The target is 7,8-dihydroneopterin aldolase from Opitutaceae.

Target sequence: MSTDSITLSRMRFHSCHGALPEEKTRPQPWEVTVTLELPLDEAGRTDDLEKTIDYRRIHEAARAVMEGPPVNLVETLACRIAEDLLRAFAQVRAVSVDVTKLKPPVDFDFDGLKARVRRERK

Starting nanobody, numbered sequentially along the chain: QVQLQESGGGLVQPGGSLRLSCIASGRISSILWIGWFRQVPGKERTFVSGINNVFDRPYYVNSVKGRFTISRDRAKNTVYLQMNSLKPEDTAVYYCAAKLPGRLEEYWGQGTQVTVSS

Modelled complex:
């Protein structure tokens, strides 16, 4: 059984999230990747825009969270985006969301902190 | 430009209810989210509740879950905060706030005082 999906890769935001007081007022770089699992066979056969998901709406859902009020945890951002997307698109069987905090305010050298969540329709 | 005007504040006894309103005008079709913050004197404004404009999804800070309900009347361009089971710690100036996509700055109303006192 094949698993069809649509992915919006590495959407970039500059937003104020984190547990430290300075993180709530100083914008930091973030990346968000969203994968929606849904059948694509009908859209692919018919070339019909009404048979797929408008990727602009996927981006809007991520932006609403990433440019929303500050939160403490990367996990909170990822969970909210996943839950919002699953509620918004009835044809989606599962949503995977990666949220990456590219430059955490720590003094050790690494390429950022990523939380990945997956939510399935029940 | 977005303009926000709050109303509905007042003095209420513990356990009572108030309903705050925020009327939005200007370029309101581009609002990303709209909601409420509150401020106690000497402290920073803190998030209370918001609703995103994409999916009408409400968010609440934990201290108000189950007591406060945010809602929107799109025809009147108004957002409401129904505040039930009010406690003295809910005493604050409540501000309506809105944000546009790609901007760091929020738009703010002038605030409405809520006082919960016996």
């Amino acid at each position: 059984m094949s698993t069809d999906s649509i992915t919006l890769s590495r959407m970039r935001f500059h937003s104020c999230h984190g547990a430290l007081p300075e993180e709530k007022t100083r914008p930091q770089p973030w990346e968000v990747t969203v994968t929606l699992e849904l059948p694509l066979d009908e859209a692919g056969r018919t070339d019909d825009l009404e048979k797929t998901i408008d990727y602009r709406r996927i981006h809007e859902a991520a932006r609403a969270v990433m440019e929303g009020p500050p939160v403490n945890l990367v996990e909170t951002l990822a969970c909210r985006i996943a839950e919002d997307l699953l509620r918004a698109f009835a044809q989606v069987r599962a949503v995977s969301v990666d949220v990456t905090k590219l430059k955490p305010p720590v003094d050790f050298d690494f390429d950022g902190l990523k939380a990945r969540v997956r939510r399935e329709r029940k | 430009q977005v303009q926000l005007q709050e109303s509905g504040g007042g003095l209420v006894q513990p356990g009572g209810s108030l309903r705050l309103s925020c009327i939005a005008s200007g370029r309101i079709s581009s609002i990303l989210w709209i909601g409420w913050f509150r401020q106690v004197p000497g402290k920073e404004r803190t998030f209370v509740s918001g609703i995103n404009n994409v999916f009408d999804r409400p968010y609440y800070v934990n201290s108000v879950k189950g007591r406060f309900t945010i809602s929107r009347d799109r025809a009147k361009n108004t957002v409401y905060l129904q505040m039930n089971s009010l406690k003295p710690e809910d005493t604050a100036v409540y501000y309506c706030a809105a944000k546009l996509p790609g901007r760091l700055e929020e738009y703010w109303g002038q605030g409405t005082q809520v006082t919960v006192s016996s």

All structures and binding effects described here come from prediction rather than measurement.

## Variant 1

Q: The binder's Phe55, in CDR2, packs against the target's Ala61 and Ala88. What does Phe55Ile do?

A: Predicted binding is reduced, and no reliable pose emerges. In this arrangement, a shorter, branched side chain may cover the two alanines less well than a flat ring.

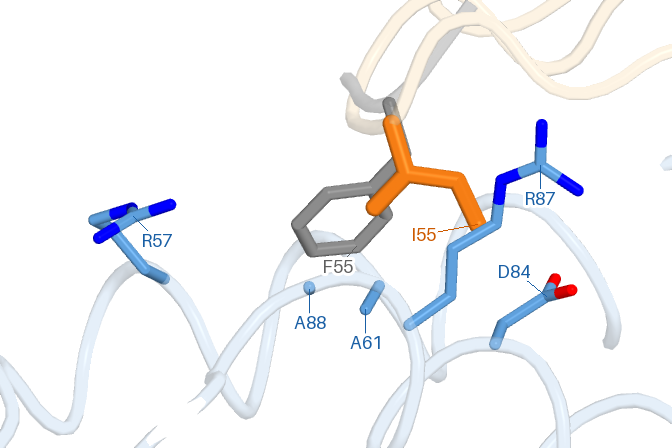
Phe55Ile, with the old side chain in gray, the new one in orange, and target residues including Ala61 and Ala88 in blue. Each close-up shows one of several predicted models, with close polar atoms joined by dashes; the description keeps to bonds found in a majority of the models.

## Variant 2

Q: The binder's Pro58, also in CDR2, has no consistent target contact. Does Pro58Leu matter?

A: Predicted binding is essentially unchanged, so the starting design remains the incumbent, the best so far. Leucine finds no steady contact either. Elsewhere, binder Leu32 leaves target Arg63, and binder Lys99 loses its salt bridge to target Glu67, apparently at little cost.

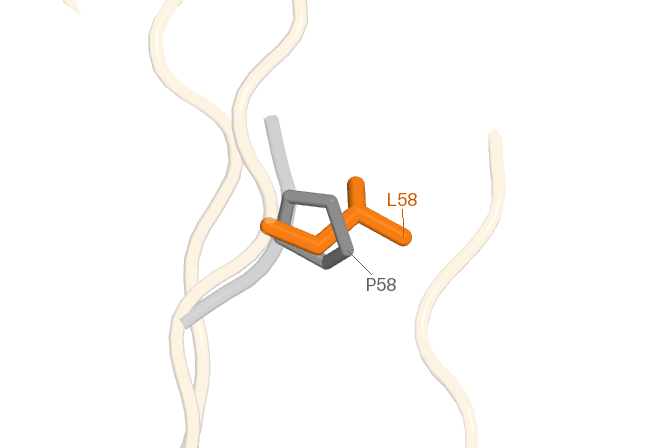
Pro58Leu, with the old binder laid onto the new pose and no target residue close enough to draw.

## Variant 3

Q: In CDR2, binder Tyr59 rests on target Arg80 and hydrogen-bonds to target Asp84. What follows from Tyr59Phe?

A: The mutation reduces predicted binding and leaves the pose uncertain. Phenylalanine keeps the ring but lacks the hydroxyl, so the bond to Asp84 probably helps hold this arrangement.

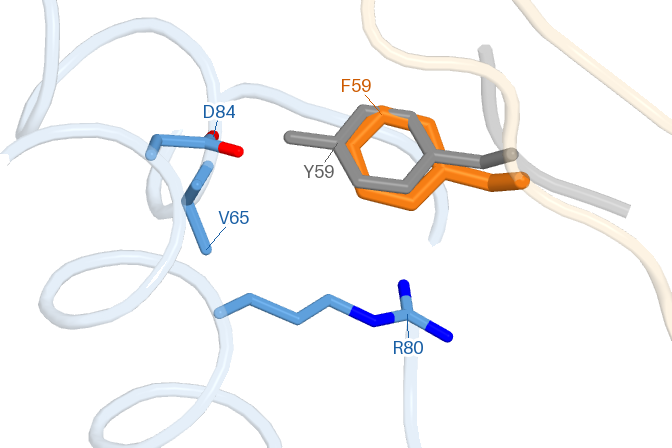
Tyr59Phe near target Val65, Arg80 and Asp84.

## Variant 4

Q: How does Phe55Leu fare at the binder's contact with target Ala61 and Ala88?

A: Predicted binding is reduced, with no dependable pose. Leucine is hydrophobic too, which suggests that greasiness alone cannot replace the ring.

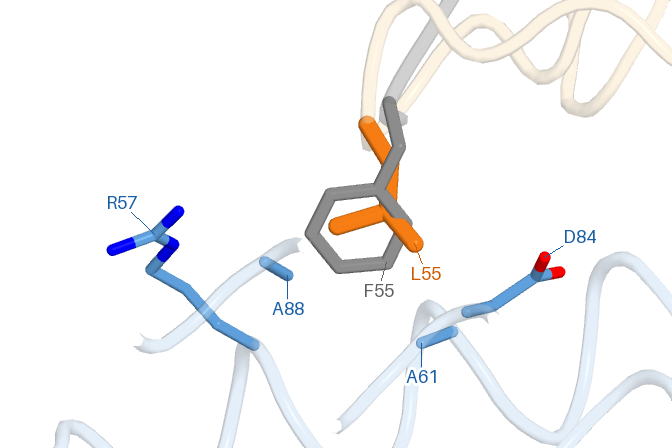
Phe55Leu beside target Arg57, Ala61, Asp84 and Ala88.

## Variant 5

Q: Binder Leu32, in CDR1, packs on target Arg63, Ala64 and Glu67. Binder Asn52, in CDR2, touches Ala64, and Phe55 covers the target's Ala61 and Ala88. What happens with Leu32Val, Asn52Lys and Phe55His together?

A: The combination reduces predicted binding, and its placement is unclear. Valine shortens one contact, lysine adds length and charge, and histidine makes the ring more polar, but no single mutation can be blamed.

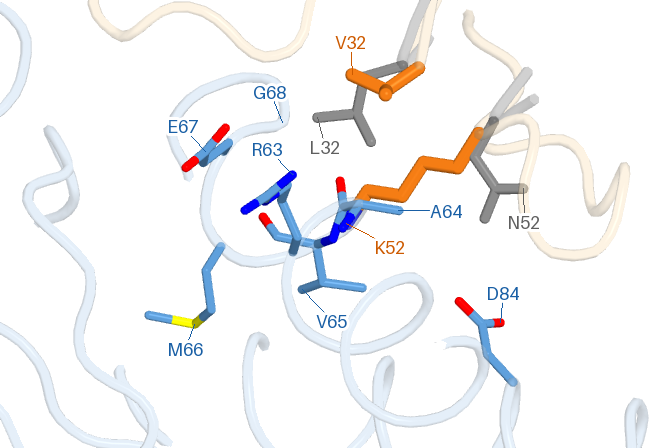
Leu32Val and Asn52Lys, laid onto the earlier pose, near target Arg63, Ala64 and Glu67.

## Variant 6

Q: What about Leu32Tyr alone, where the binder's leucine meets the target helix at Arg63, Ala64 and Glu67?

A: Predicted binding is reduced, and the model settles on no pose. A rigid aromatic ring may fit this helical surface less well than leucine.

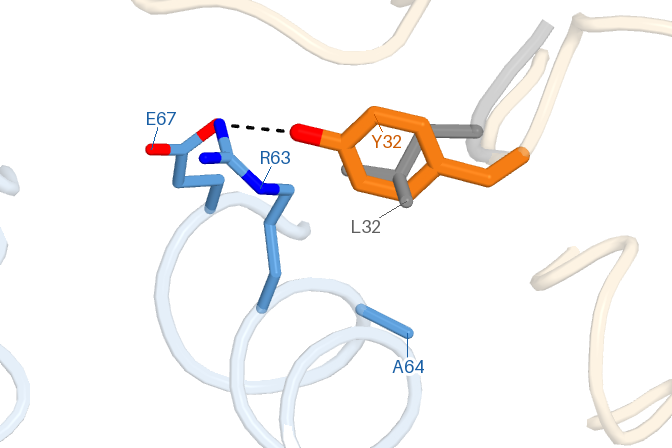
Leu32Tyr against target Arg63, Ala64 and Glu67.

## Variant 7

Q: The binder's Arg103, in CDR3, only grazes target Glu67. What is the effect of Arg103Phe?

A: It reduces predicted binding and yields no trustworthy pose. So faint a contact hardly explains this, though a positive charge near the glutamate may be useful.

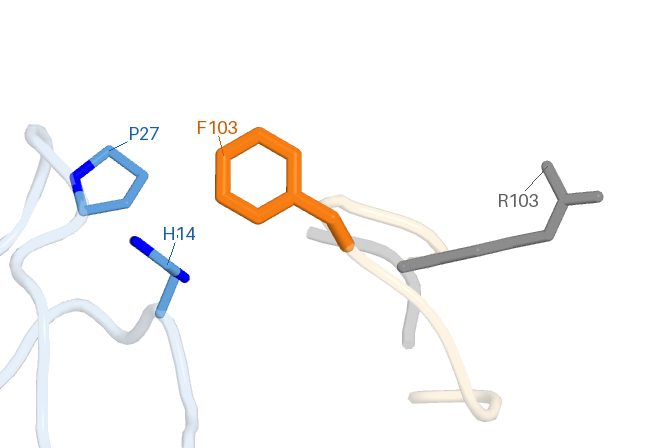
Arg103Phe with target His14 and Pro27.

## Variant 8

Q: Binder Lys99, in CDR3, packs against target Glu67 and forms a salt bridge with it. How does Lys99His perform alongside Leu32Gly and Phe55Ser, at the binder's contacts with target Arg63, Ala64 and Glu67, and with Ala61 and Ala88?

A: Predicted binding is reduced, with no clear placement. Two hydrophobic side chains and a charge go at once, so their effects cannot be separated.

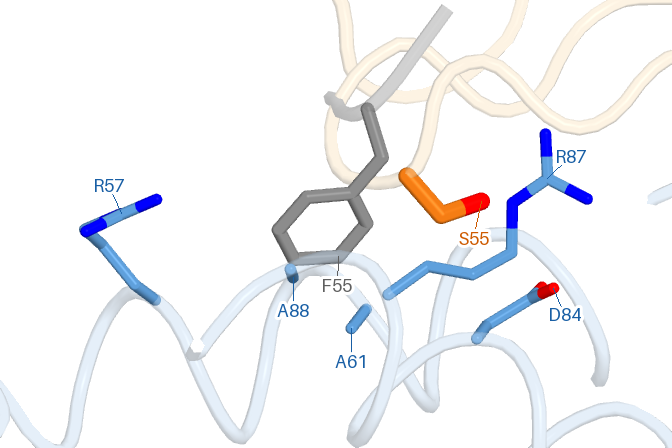
Phe55Ser near target Ala61, Asp84 and Ala88.

## Variant 9

Q: The binder's Arg57, in CDR2, forms salt bridges with target Glu83 and Asp84 but lies near the like-charged target Arg87. How does Arg57Val turn out?

A: Predicted binding is reduced, and the pose becomes unreliable. Pairing with the two acids probably outweighs the repulsion that valine removes.

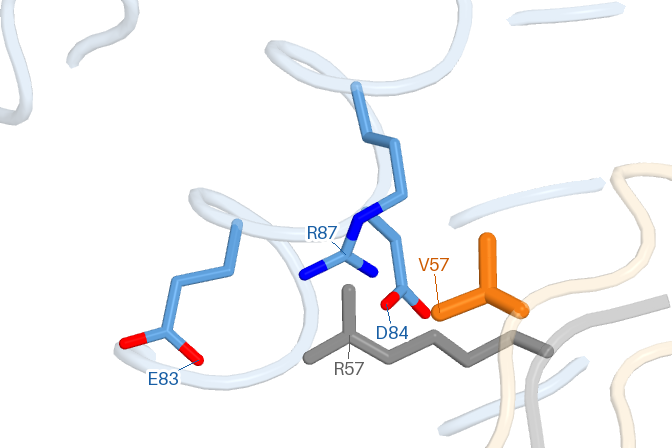
Arg57Val facing target Glu83, Asp84 and Arg87.

## Variant 10

Q: What does Phe55Asp do where the binder's ring lies over target Ala61 and Ala88?

A: It reduces predicted binding, leaving no convincing pose. Alanine methyl groups offer a carboxylate nothing to pair with, a likely penalty on top of the lost packing.

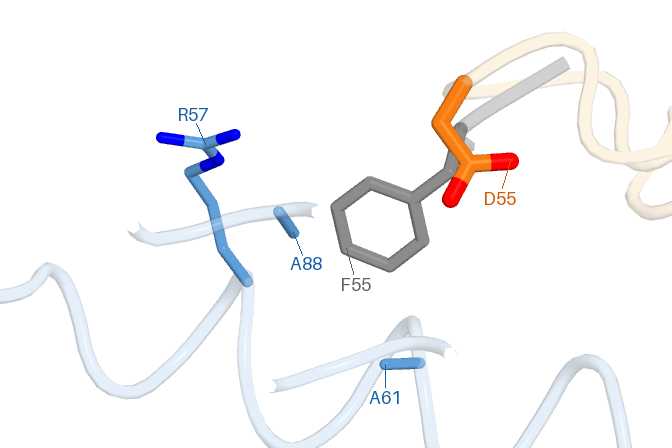
Phe55Asp, laid onto the earlier pose, beside target Arg57, Ala61 and Ala88.

## Variant 11

Q: Phe55Tyr adds a hydroxyl to that same binder ring over target Ala61 and Ala88. What results?

A: Predicted binding is reduced, and the placement is uncertain. In the starting pose, the hydroxyl may lack room or a partner.

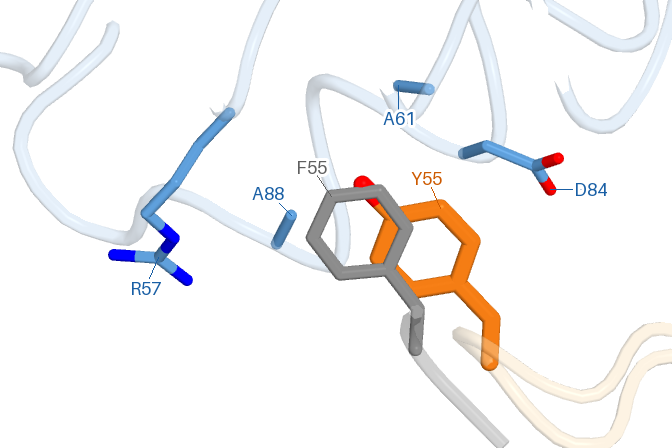
Phe55Tyr near target Ala61, Asp84 and Ala88.

## Variant 12

Q: Binder Leu100, in CDR3, just brushes target Glu67. What comes of Leu100Tyr?

A: Predicted binding is improved, and this variant becomes the incumbent. Tyrosine makes equally little contact with Glu67, so the contacts do not explain the gain. It might support the loop's shape.

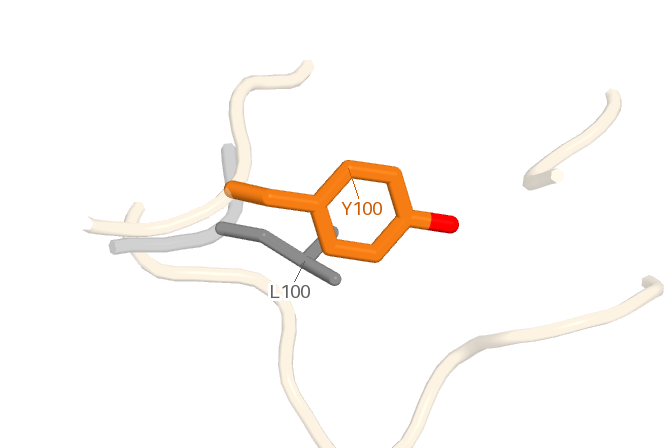
Leu100Tyr, with no target residue close enough to draw.

## Variant 13

Q: In the incumbent, binder Phe55 packs on target Ala61, Asp84 and Ala88, while binder Ile28 (CDR1) and Glu105 (CDR3) have no steady contacts. What do Ile28Thr, Phe55Asn and Glu105Gly do together?

A: They improve predicted binding, and all three are carried forward. None of the new residues holds a steady contact, but the pose shifts. Binder Trp33 gains target Pro70, and binder Phe47 trades target Pro69 for Lys24 and Pro70. Binder Val54 leaves target Ala64, and binder Arg57 loses its bridge to target Glu83.

The new pose apparently does without the ring at position 55, though no one mutation can take the credit.

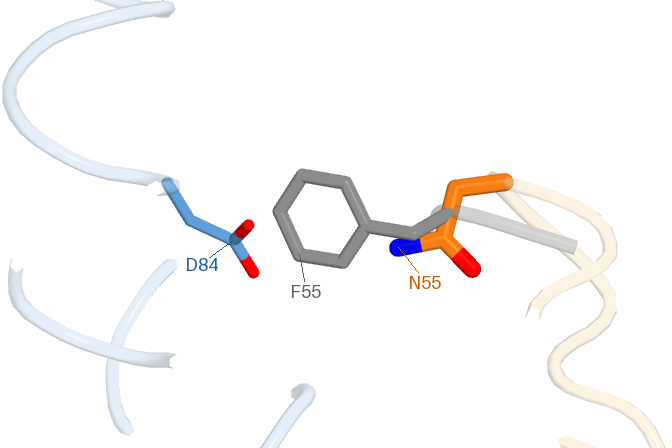
Phe55Asn near target Asp84, with the old binder laid onto the new pose.

## Variant 14

Q: Binder Ser29, in CDR1, makes no regular contact with the target. How does Ser29Leu compare with the incumbent?

A: Predicted binding is reduced. Leucine finds no steady partner, although binder Asn52 gains a hydrogen bond to the backbone of target Ala64, and binder Val54 packs on that alanine. These gains do not explain the decline, which could reflect an exposed hydrophobic side chain.

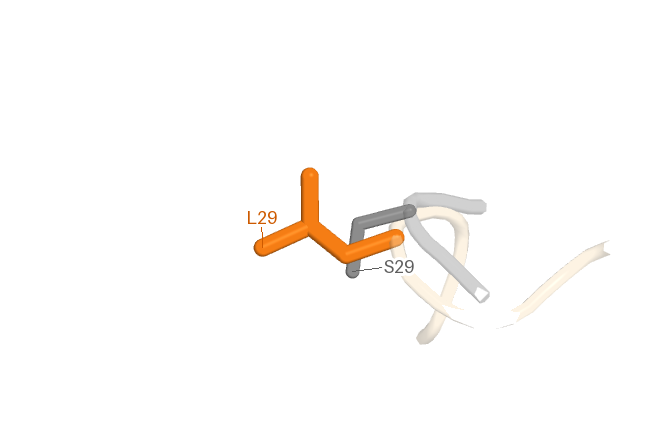
Ser29Leu, with no target residue near enough to show.

## Variant 15

Q: Binder Trp33, in CDR1, hydrogen-bonds to the backbone of target Glu67 and lies against the target loop at Gly68, Pro69 and Pro70. What does Trp33Met do?

A: Predicted binding is greatly reduced, with no credible pose. Methionine has neither the indole NH nor a broad flat face for the prolines, and both losses probably matter.

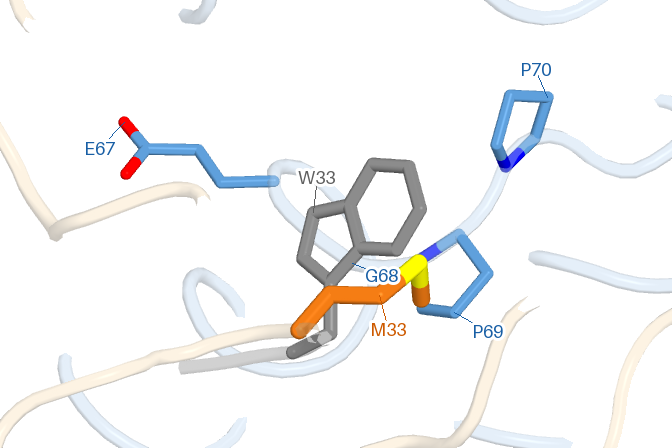
Trp33Met, laid onto the earlier pose, beside target Glu67, Gly68, Pro69 and Pro70.

## Variant 16

Q: Binder Leu32 now packs on target Ala64 and Glu67. What is the effect of Leu32Phe?

A: The mutation reduces predicted binding. Phenylalanine keeps both contacts and reaches target Arg63, but binder Pro101 loses its hold on that arginine. As with tyrosine, the ring may be too bulky here.

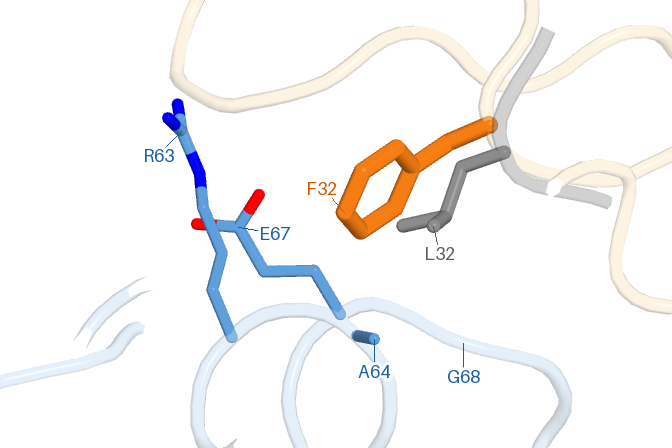
Leu32Phe against target Arg63, Ala64, Glu67 and Gly68.

## Variant 17

Q: Binder Pro58 still has no steady target contact. What does Pro58Leu do in the present incumbent?

A: Predicted binding is greatly improved, making this the new incumbent. Leu58 has no steady contact itself, but binder Phe47 and Asn52 now pack on target Pro69, and Asn52 hydrogen-bonds to the backbone of target Ala64.

Removing proline's backbone constraint may let CDR2 settle into the shifted pose. The same mutation was neutral in the starting design, so its value appears to depend on the intervening changes.

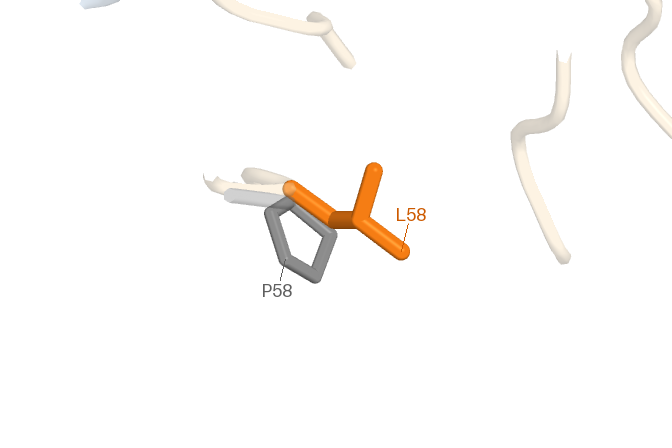
Pro58Leu, with no target residue within drawing range.

## Variant 18

Q: Binder Pro101, in CDR3, packs on target Arg63. What happens with Pro101Ile?

A: Predicted binding is reduced. Isoleucine still touches Arg63, but the binder's Trp33, Phe37 and Phe47 lose target Pro70, Thr25 and Lys24, respectively. Proline's rigidity may help position the wider interface.

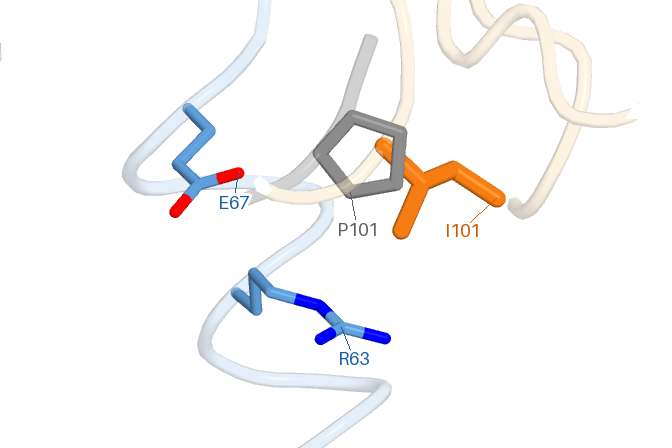
Pro101Ile near target Arg63 and Glu67.

## What the predictions favor

The best design is variant 17, carrying Ile28Thr, Phe55Asn, Pro58Leu, Leu100Tyr and Glu105Gly. Its predicted binding is greatly improved over the start, and its modelled interface is confident.

Final sequence: QVQLQESGGGLVQPGGSLRLSCIASGRTSSILWIGWFRQVPGKERTFVSGINNVNDRLYYVNSVKGRFTISRDRAKNTVYLQMNSLKPEDTAVYYCAAKYPGRLGEYWGQGTQVTVSS

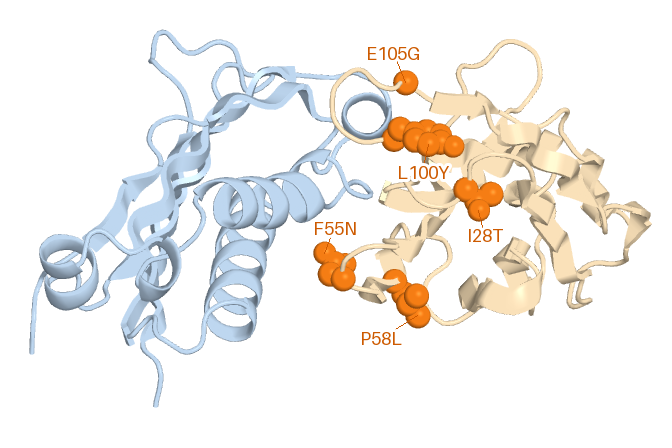
The final complex, with the target in pale blue, the binder in pale orange and the mutated side chains as orange spheres.

The predictions favor aromatic faces against the target's Gly68 to Val71 loop. Binder Trp33 seems especially important, pairing that packing with a hydrogen bond to the backbone of target Glu67. Binder Phe47 and Tyr59 add further rings.

Along the target helix at Arg63, Ala64 and Glu67, they favor modest side chains on the binder: Leu32, Val54, a rigid Pro101, and hydrogen bonds from Asn52 and the Gly102 backbone. Target Glu83 and Asp84 suit a positive partner, binder Arg57, despite the nearby target Arg80 and Arg87. The binder's framework also contributes, with Phe47 and Val61 on target Lys24, Phe37 on target Thr25, and Glu44 in a salt bridge with target Arg26.

On the binder, the predictions argue against rings at 32, leucine at 29, and the replacements tried for Trp33, Arg57, Tyr59, Pro101 and Arg103. Position 55 prefers phenylalanine in the starting pose but accepts asparagine in the shifted one. They also favor Tyr100 and, in the later design, Leu58, both of which seem to act with little or no direct contact.